# Reading the interface of a minibinder against Sen15

The starting design is a 73-residue minibinder that lays a strand, a loop and a helix against the probable tRNA-splicing endonuclease subunit Sen15 of Schizosaccharomyces pombe. All structures and changes in binding described here are computed predictions, not laboratory observations.

Target sequence: MQHNTFLPNDAVEEQKQNPYYGILRAVETDLRLGQRWCELKVHVLDIDLKTKRPLLSGIPVNGQLKDKLQYVLPLYLQETISIEFLSSVFDSMKKLSLPLVKDARGLSGDEFFLYLGIMCSDSTIVYYKITDGLIKPRQNDEE

Starting design: SEPPRRVIRFAPRPEILEGPPSPTIRAKTEAIPRILLRALLESALAIRGGDPDLVTVTARPQENGTTEYEISV

Predicted starting complex, target first:
Amino acid sequence: MQHNTFLPNDAVEEQKQNPYYGILRAVETDLRLGQRWCELKVHVLDIDLKTKRPLLSGIPVNGQLKDKLQYVLPLYLQETISIEFLSSVFDSMKKLSLPLVKDARGLSGDEFFLYLGIMCSDSTIVYYKITDGLIKPRQNDEE
Amino acid sequence: SEPPRRVIRFAPRPEILEGPPSPTIRAKTEAIPRILLRALLESALAIRGGDPDLVTVTARPQENGTTEYEISV
Repeated sequence: MQHNTFLPNDAVEEQKQNPYYGILRAVETDLRLGQRWCELKVHVLDIDLKTKRPLLSGIPVNGQLKDKLQYVLPLYLQETISIEFLSSVFDSMKKLSLPLVKDARGLSGDEFFLYLGIMCSDSTIVYYKITDGLIKPRQNDEE
Repeated sequence: SEPPRRVIRFAPRPEILEGPPSPTIRAKTEAIPRILLRALLESALAIRGGDPDLVTVTARPQENGTTEYEISV
């Protein structure tokens, strides 16, 4: 029997004070109702000392991603993303012991990915896959 | 020999969308790669002290008609 527990009002009030609450709700709604993902869960990443950043995980039920756990980071379009920020996201996921998803293309090392759920100014959400990995330097004597 | 290089790849994933994307989503999906590329390239250049010879960008067309970008740092 599935247990549905609604959080107390103080937990809901605390979530509403998070600057990412709006985009979290928008992306979660789009994944659940628009894209038909199931088993959606919210994870809290400690990217810096002051802000708790939400990360969604879920399982698509259709298409090429069917039945494979995926991660979606809600992101406002106006945010400046950097390579250092991306490193912090994966490091925080590792600290939470979340199973990272490897890219199947594994050319020369571990390549991990997640999706960005990017909210535009008109509330439209678009999705991008972003991969972070290491590869061997090119060697000329192999040509 | 040189150490391994870090590679950041990004591409639109329209397969997350159920059904065909609206014209608005299509237009934004095509526009956002430039924003992401600019931001990530600026980050990569900062890591390399502003030397563009140490940062490589490659664009690869995908079978679904989109473009995947790679930034090697």

The binder's first strand pairs with a target strand, forming backbone hydrogen bonds from R5, V7, R9 and A11 to target I135, G133, T131 and K129. The following loop places binder I16 against target W37, Y115 and Y127. The binder's helix then covers a largely nonpolar surface that includes target L77, I81, I83 and Y128.

## The loop and the helix

What happens when R13A in the binder's loop is paired with I47R in its helix?

The variant ranks higher than the start and becomes the baseline, the best design so far, on which further mutations are made. Binder R13 holds a positive charge near target K129. Alanine removes that likely repulsion, keeps the backbone hydrogen bond to target Y127 and adds packing against Y127 and Y128. Binder R47 touches target I83, as the isoleucine does, and adds a salt bridge to E84. Both changes look chemically reasonable, but neither can be credited alone.

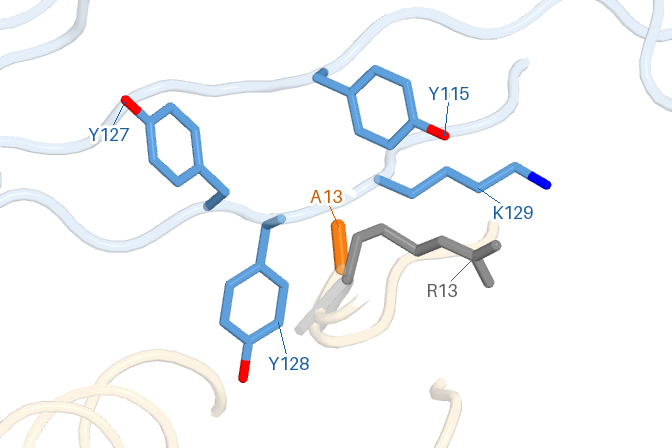
R13A, with the old side chain in gray, the new one in orange and target Y115, Y127, Y128 and K129 in blue. Throughout, dashed lines are the polar contacts of just the one model drawn; a bond that most other predictions lack is treated as absent in the text.

How does T29M, in the binder's helix, fare?

It outperforms the baseline in silico and is carried forward. Both residues form a backbone hydrogen bond to target Y128, though methionine loses threonine's packing on that residue, while binder K28 gains contact with target V126. These contacts do not readily explain the gain. Methionine may simply suit a helix better than the beta-branched threonine.

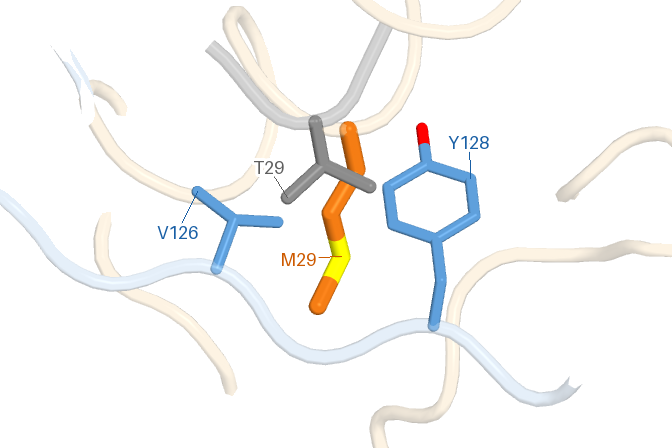
T29M beside target V126 and Y128.

## The paired strand and the segments beyond it

What does R6Y do on the binder's first strand?

This variant is expected to be a weaker binder, so arginine stays. Binder R6 lies against target I83 and L134, hydrogen-bonds to S87 and forms a salt bridge with D132. Tyrosine still touches target I83 and hydrogen-bonds to D132, but loses S87 and L134. A rigid ring may be less able to reach both polar partners.

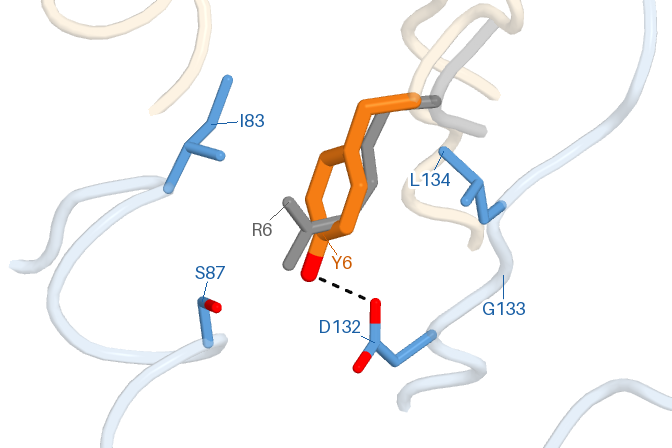
R6Y among target I83, S87, D132, G133 and L134.

Does the helix mutation E30A change the ranking?

The variant ranks about level with the baseline and is not kept. Glutamate and alanine each only graze target Y128, so this side chain probably contributes little to the interface.

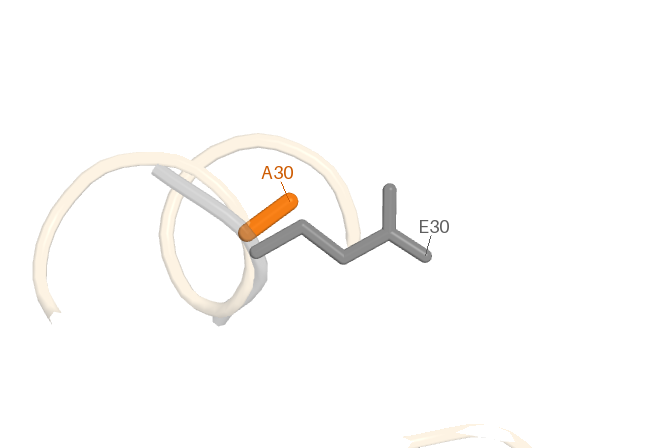
E30A, with no target residue near enough to be drawn.

What follows from E15M in the binder's loop?

The variant ranks lower and is set aside. Binder E15 rests against target L65 and Y115 and hydrogen-bonds to the tyrosine, whereas methionine touches only target Q64. Binder I16 also loses target W37, and binder L17 loses target Y127. New contacts with target Q35 and N62 apparently do not compensate, which suggests that glutamate helps position the loop on the aromatic patch.

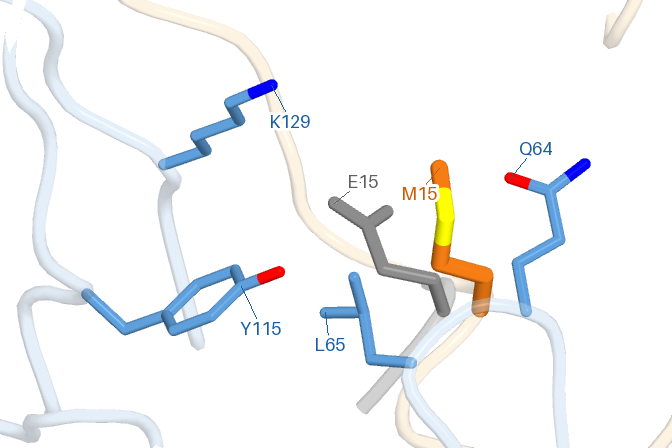
E15M near target Q64, L65, Y115 and K129.

Back on the first strand, how does R6Q compare?

It performs about as well as the baseline in silico, and arginine is retained. Glutamine gives up arginine's packing and salt bridge but hydrogen-bonds to both target S87 and D132. Reaching these polar partners may therefore matter more than carrying a positive charge.

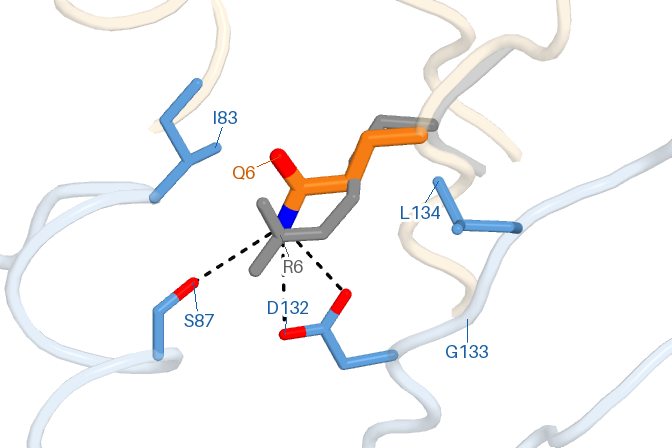
R6Q with target I83, S87, D132, G133 and L134.

## Around the target's tyrosines

What is the effect of P33S within the binder's helix?

The variant is expected to be a stronger binder and becomes the baseline. Proline only leans on target Y128. Serine keeps that contact and adds hydrogen bonds to it through both side chain and backbone. Replacing proline also restores the amide hydrogen that a regular helix uses, so the gain could reflect the new bonds, a more relaxed helix or both.

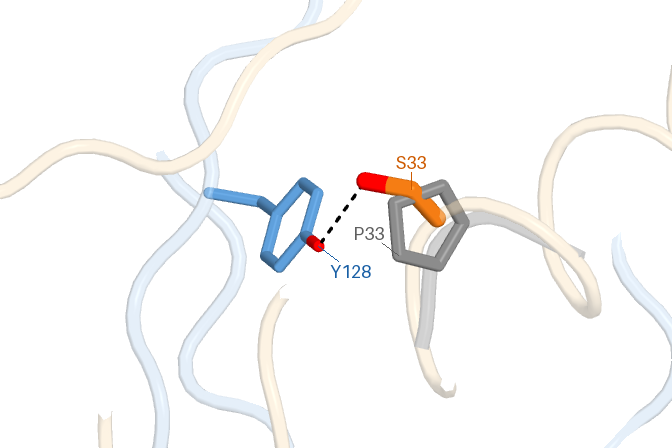
P33S next to target Y128.

How does the design respond to I16L in its loop?

Its rank is essentially unchanged, and isoleucine stays. Leucine meets the same target W37, Y115 and Y127 and also reaches Q35, while binder L17 loses target Y127 and binder E18 loses its backbone hydrogen bond to target Q35. The aromatic patch seems to accept either aliphatic shape.

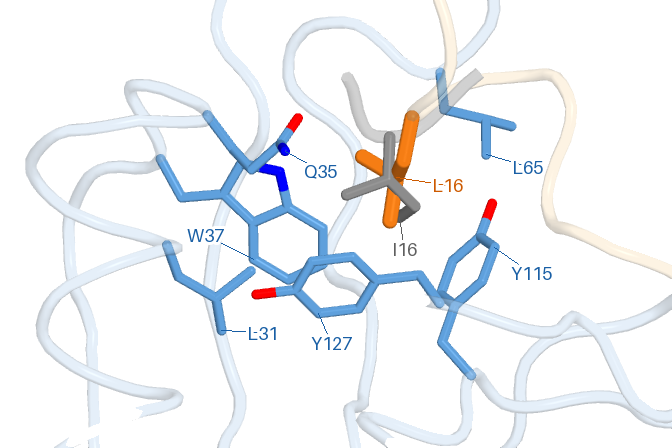
I16L amid target L31, Q35, W37, L65, Y115 and Y127.

Where does the helix mutation I35M rank?

It comes out roughly even with the baseline and is not adopted. Isoleucine and methionine both touch target L77, a contact that either nonpolar side chain appears able to supply.

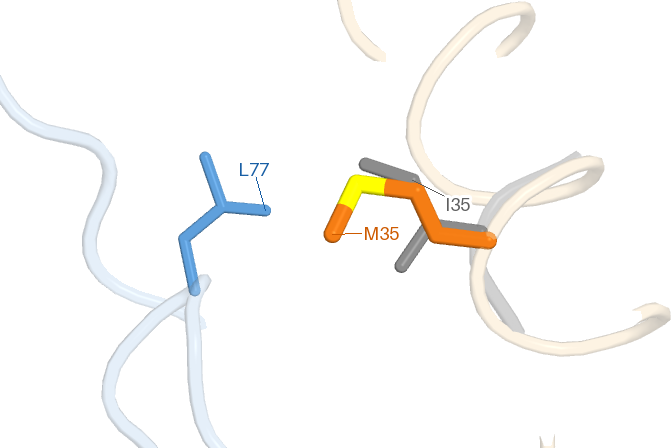
I35M alongside target L77.

## The strand, the N-terminus and the helix face

What comes of combining R9Y on the first strand with M29V in the helix?

The pair underperforms in silico, and neither mutation is kept. Binder R9 forms salt bridges with target D103 and E111, despite lying near the positive R105. Tyrosine settles against target R105 and keeps the backbone pairing with T131, but forfeits both bridges. Valine preserves the backbone hydrogen bond to target Y128, yet returns a beta-branched residue to position 29. The binder's loop also loses some aromatic contacts. Either mutation could be responsible.

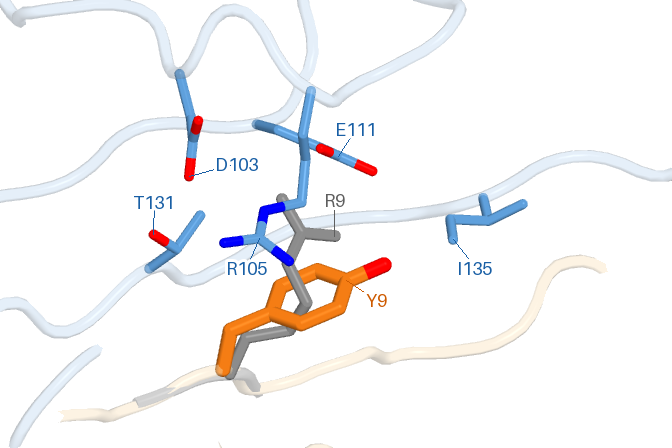
R9Y surrounded by target D103, R105, E111, T131 and I135.

Does S1N, at the binder's N-terminus, make a difference?

Predicted binding is about the same, so serine remains. Serine has no lasting contact with the target, and asparagine merely brushes target Q139, as might be expected of a loose chain end.

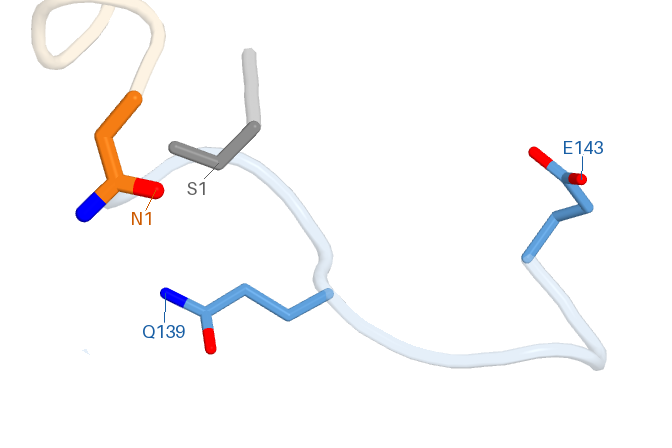
S1N near target Q139 and E143.

How does L40K fare in the binder's helix?

It ranks far lower and is dropped. Binder L40 sits against target I81 and S82, while lysine keeps only I81. On the strand, binder I8 loses target I83 and binder R9 loses its bridge to target D103. The likely cost is placing a charge in largely nonpolar surroundings with no partner to offset it.

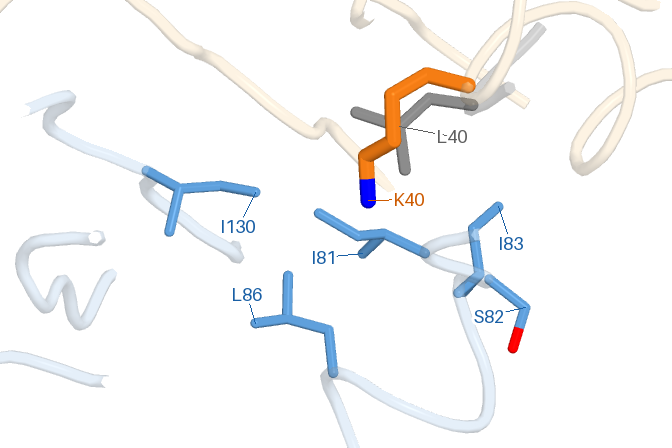
L40K with target I81, S82, I83, L86 and I130.

What does R6L do to the first strand?

The variant is expected to be a slightly weaker binder and is not kept. Leucine touches only target L134, giving up I83, S87 and D132. Tyrosine and leucine both lose the hydrogen bond to target S87 and rank lower, whereas glutamine keeps it and holds level. Together they suggest a preference for a flexible hydrogen-bonding side chain.

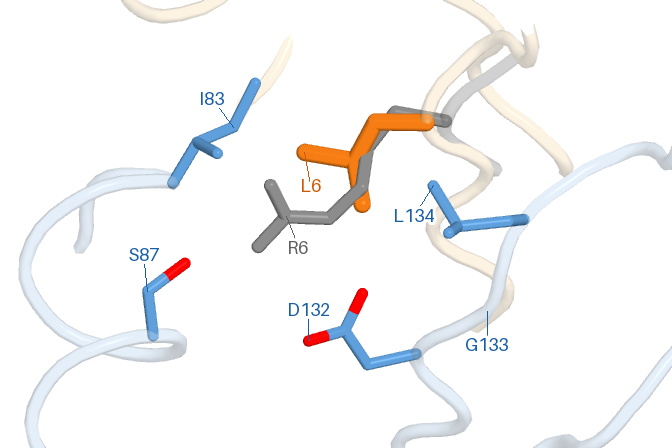
R6L beside target I83, S87, D132, G133 and L134.

What happens with P20R in the loop and I32P in the helix together?

The variant underperforms in silico, leaving the baseline in place. Neither residue at binder position 20 engages the target steadily. Proline at 32 keeps isoleucine's contacts with target L77, V126 and Y128 and even adds I118, but binder K28 stops packing against target T124 and V126. Proline may distort this turn of the helix, although an effect of P20R cannot be excluded.

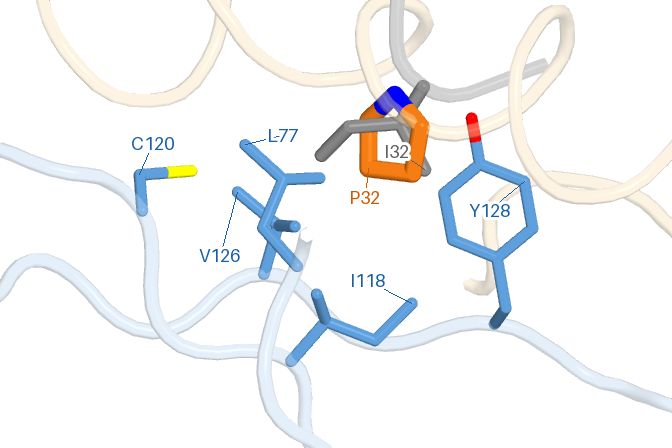
I32P among target L77, I118, C120, V126 and Y128.

How do S1Q at the N-terminus and R47E in the helix compare with the baseline?

Together they rank about the same and are not carried forward. Binder position 1 still has no stable partner. Glutamate at 47 keeps the contact with target I83 but loses the packing and salt bridge with E84. Tolerance of this charge reversal suggests that the bridge is not essential, and cautions against attributing the earlier paired gain to it.

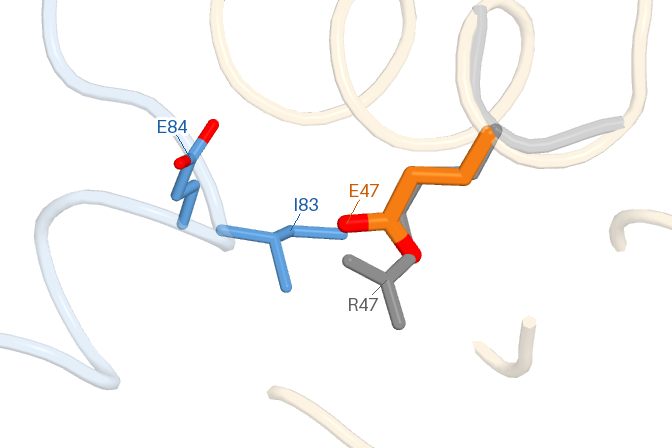
R47E next to target I83 and E84.

What is the result of A11L on the first strand?

The variant is expected to bind about as well as the baseline, and alanine stays. Both residues pair through the backbone with target K129. Leucine adds packing on that lysine, while binder R9 loses its bridge to target D103. The position seems to contribute mainly through its backbone.

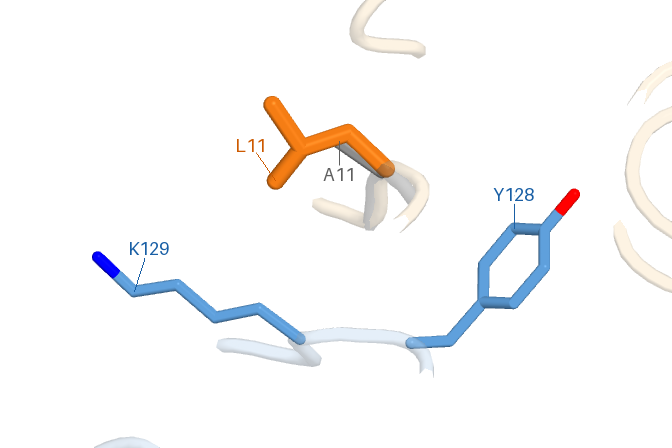
A11L beside target Y128 and K129.

## The whole interface

The best design carries R13A, T29M, P33S and I47R. It ranks far higher than the start, and its interface is predicted with confidence.

Final design: SEPPRRVIRFAPAPEILEGPPSPTIRAKMEAISRILLRALLESALARRGGDPDLVTVTARPQENGTTEYEISV

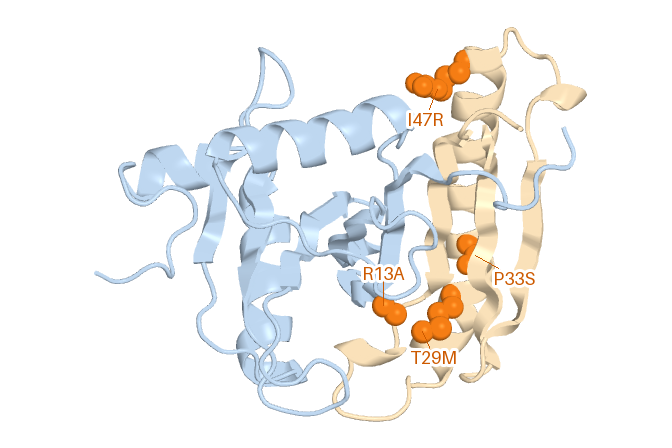
The final complex, with the target in pale blue, the binder in pale orange and the side chains that differ from the start as orange spheres.

The predictions favor a binder whose strand pairs, backbone to backbone, with the target from Y127 to I135. Along it they favor arginine or glutamine at binder position 6, reaching target S87 and D132. Arginine at 9 appears to suit target D103 and E111, and alanine at 13 avoids a like charge beside target K129, though both readings rest on paired mutations. In the binder's loop, glutamate at 15 and isoleucine or leucine at 16 fit the aromatic patch around target Y115.

In the binder's helix, the predictions favor methionine at 29, serine at 33 to hydrogen-bond with target Y128, and leucine at 40 against target I81 and S82. Binder positions 1, 11, 30, 35 and 47 tolerate the alternatives tried. The predictions disfavor tyrosine or, mildly, leucine at 6, methionine at 15, probably proline within this stretch of helix, and above all a charged lysine in place of the nonpolar leucine at 40.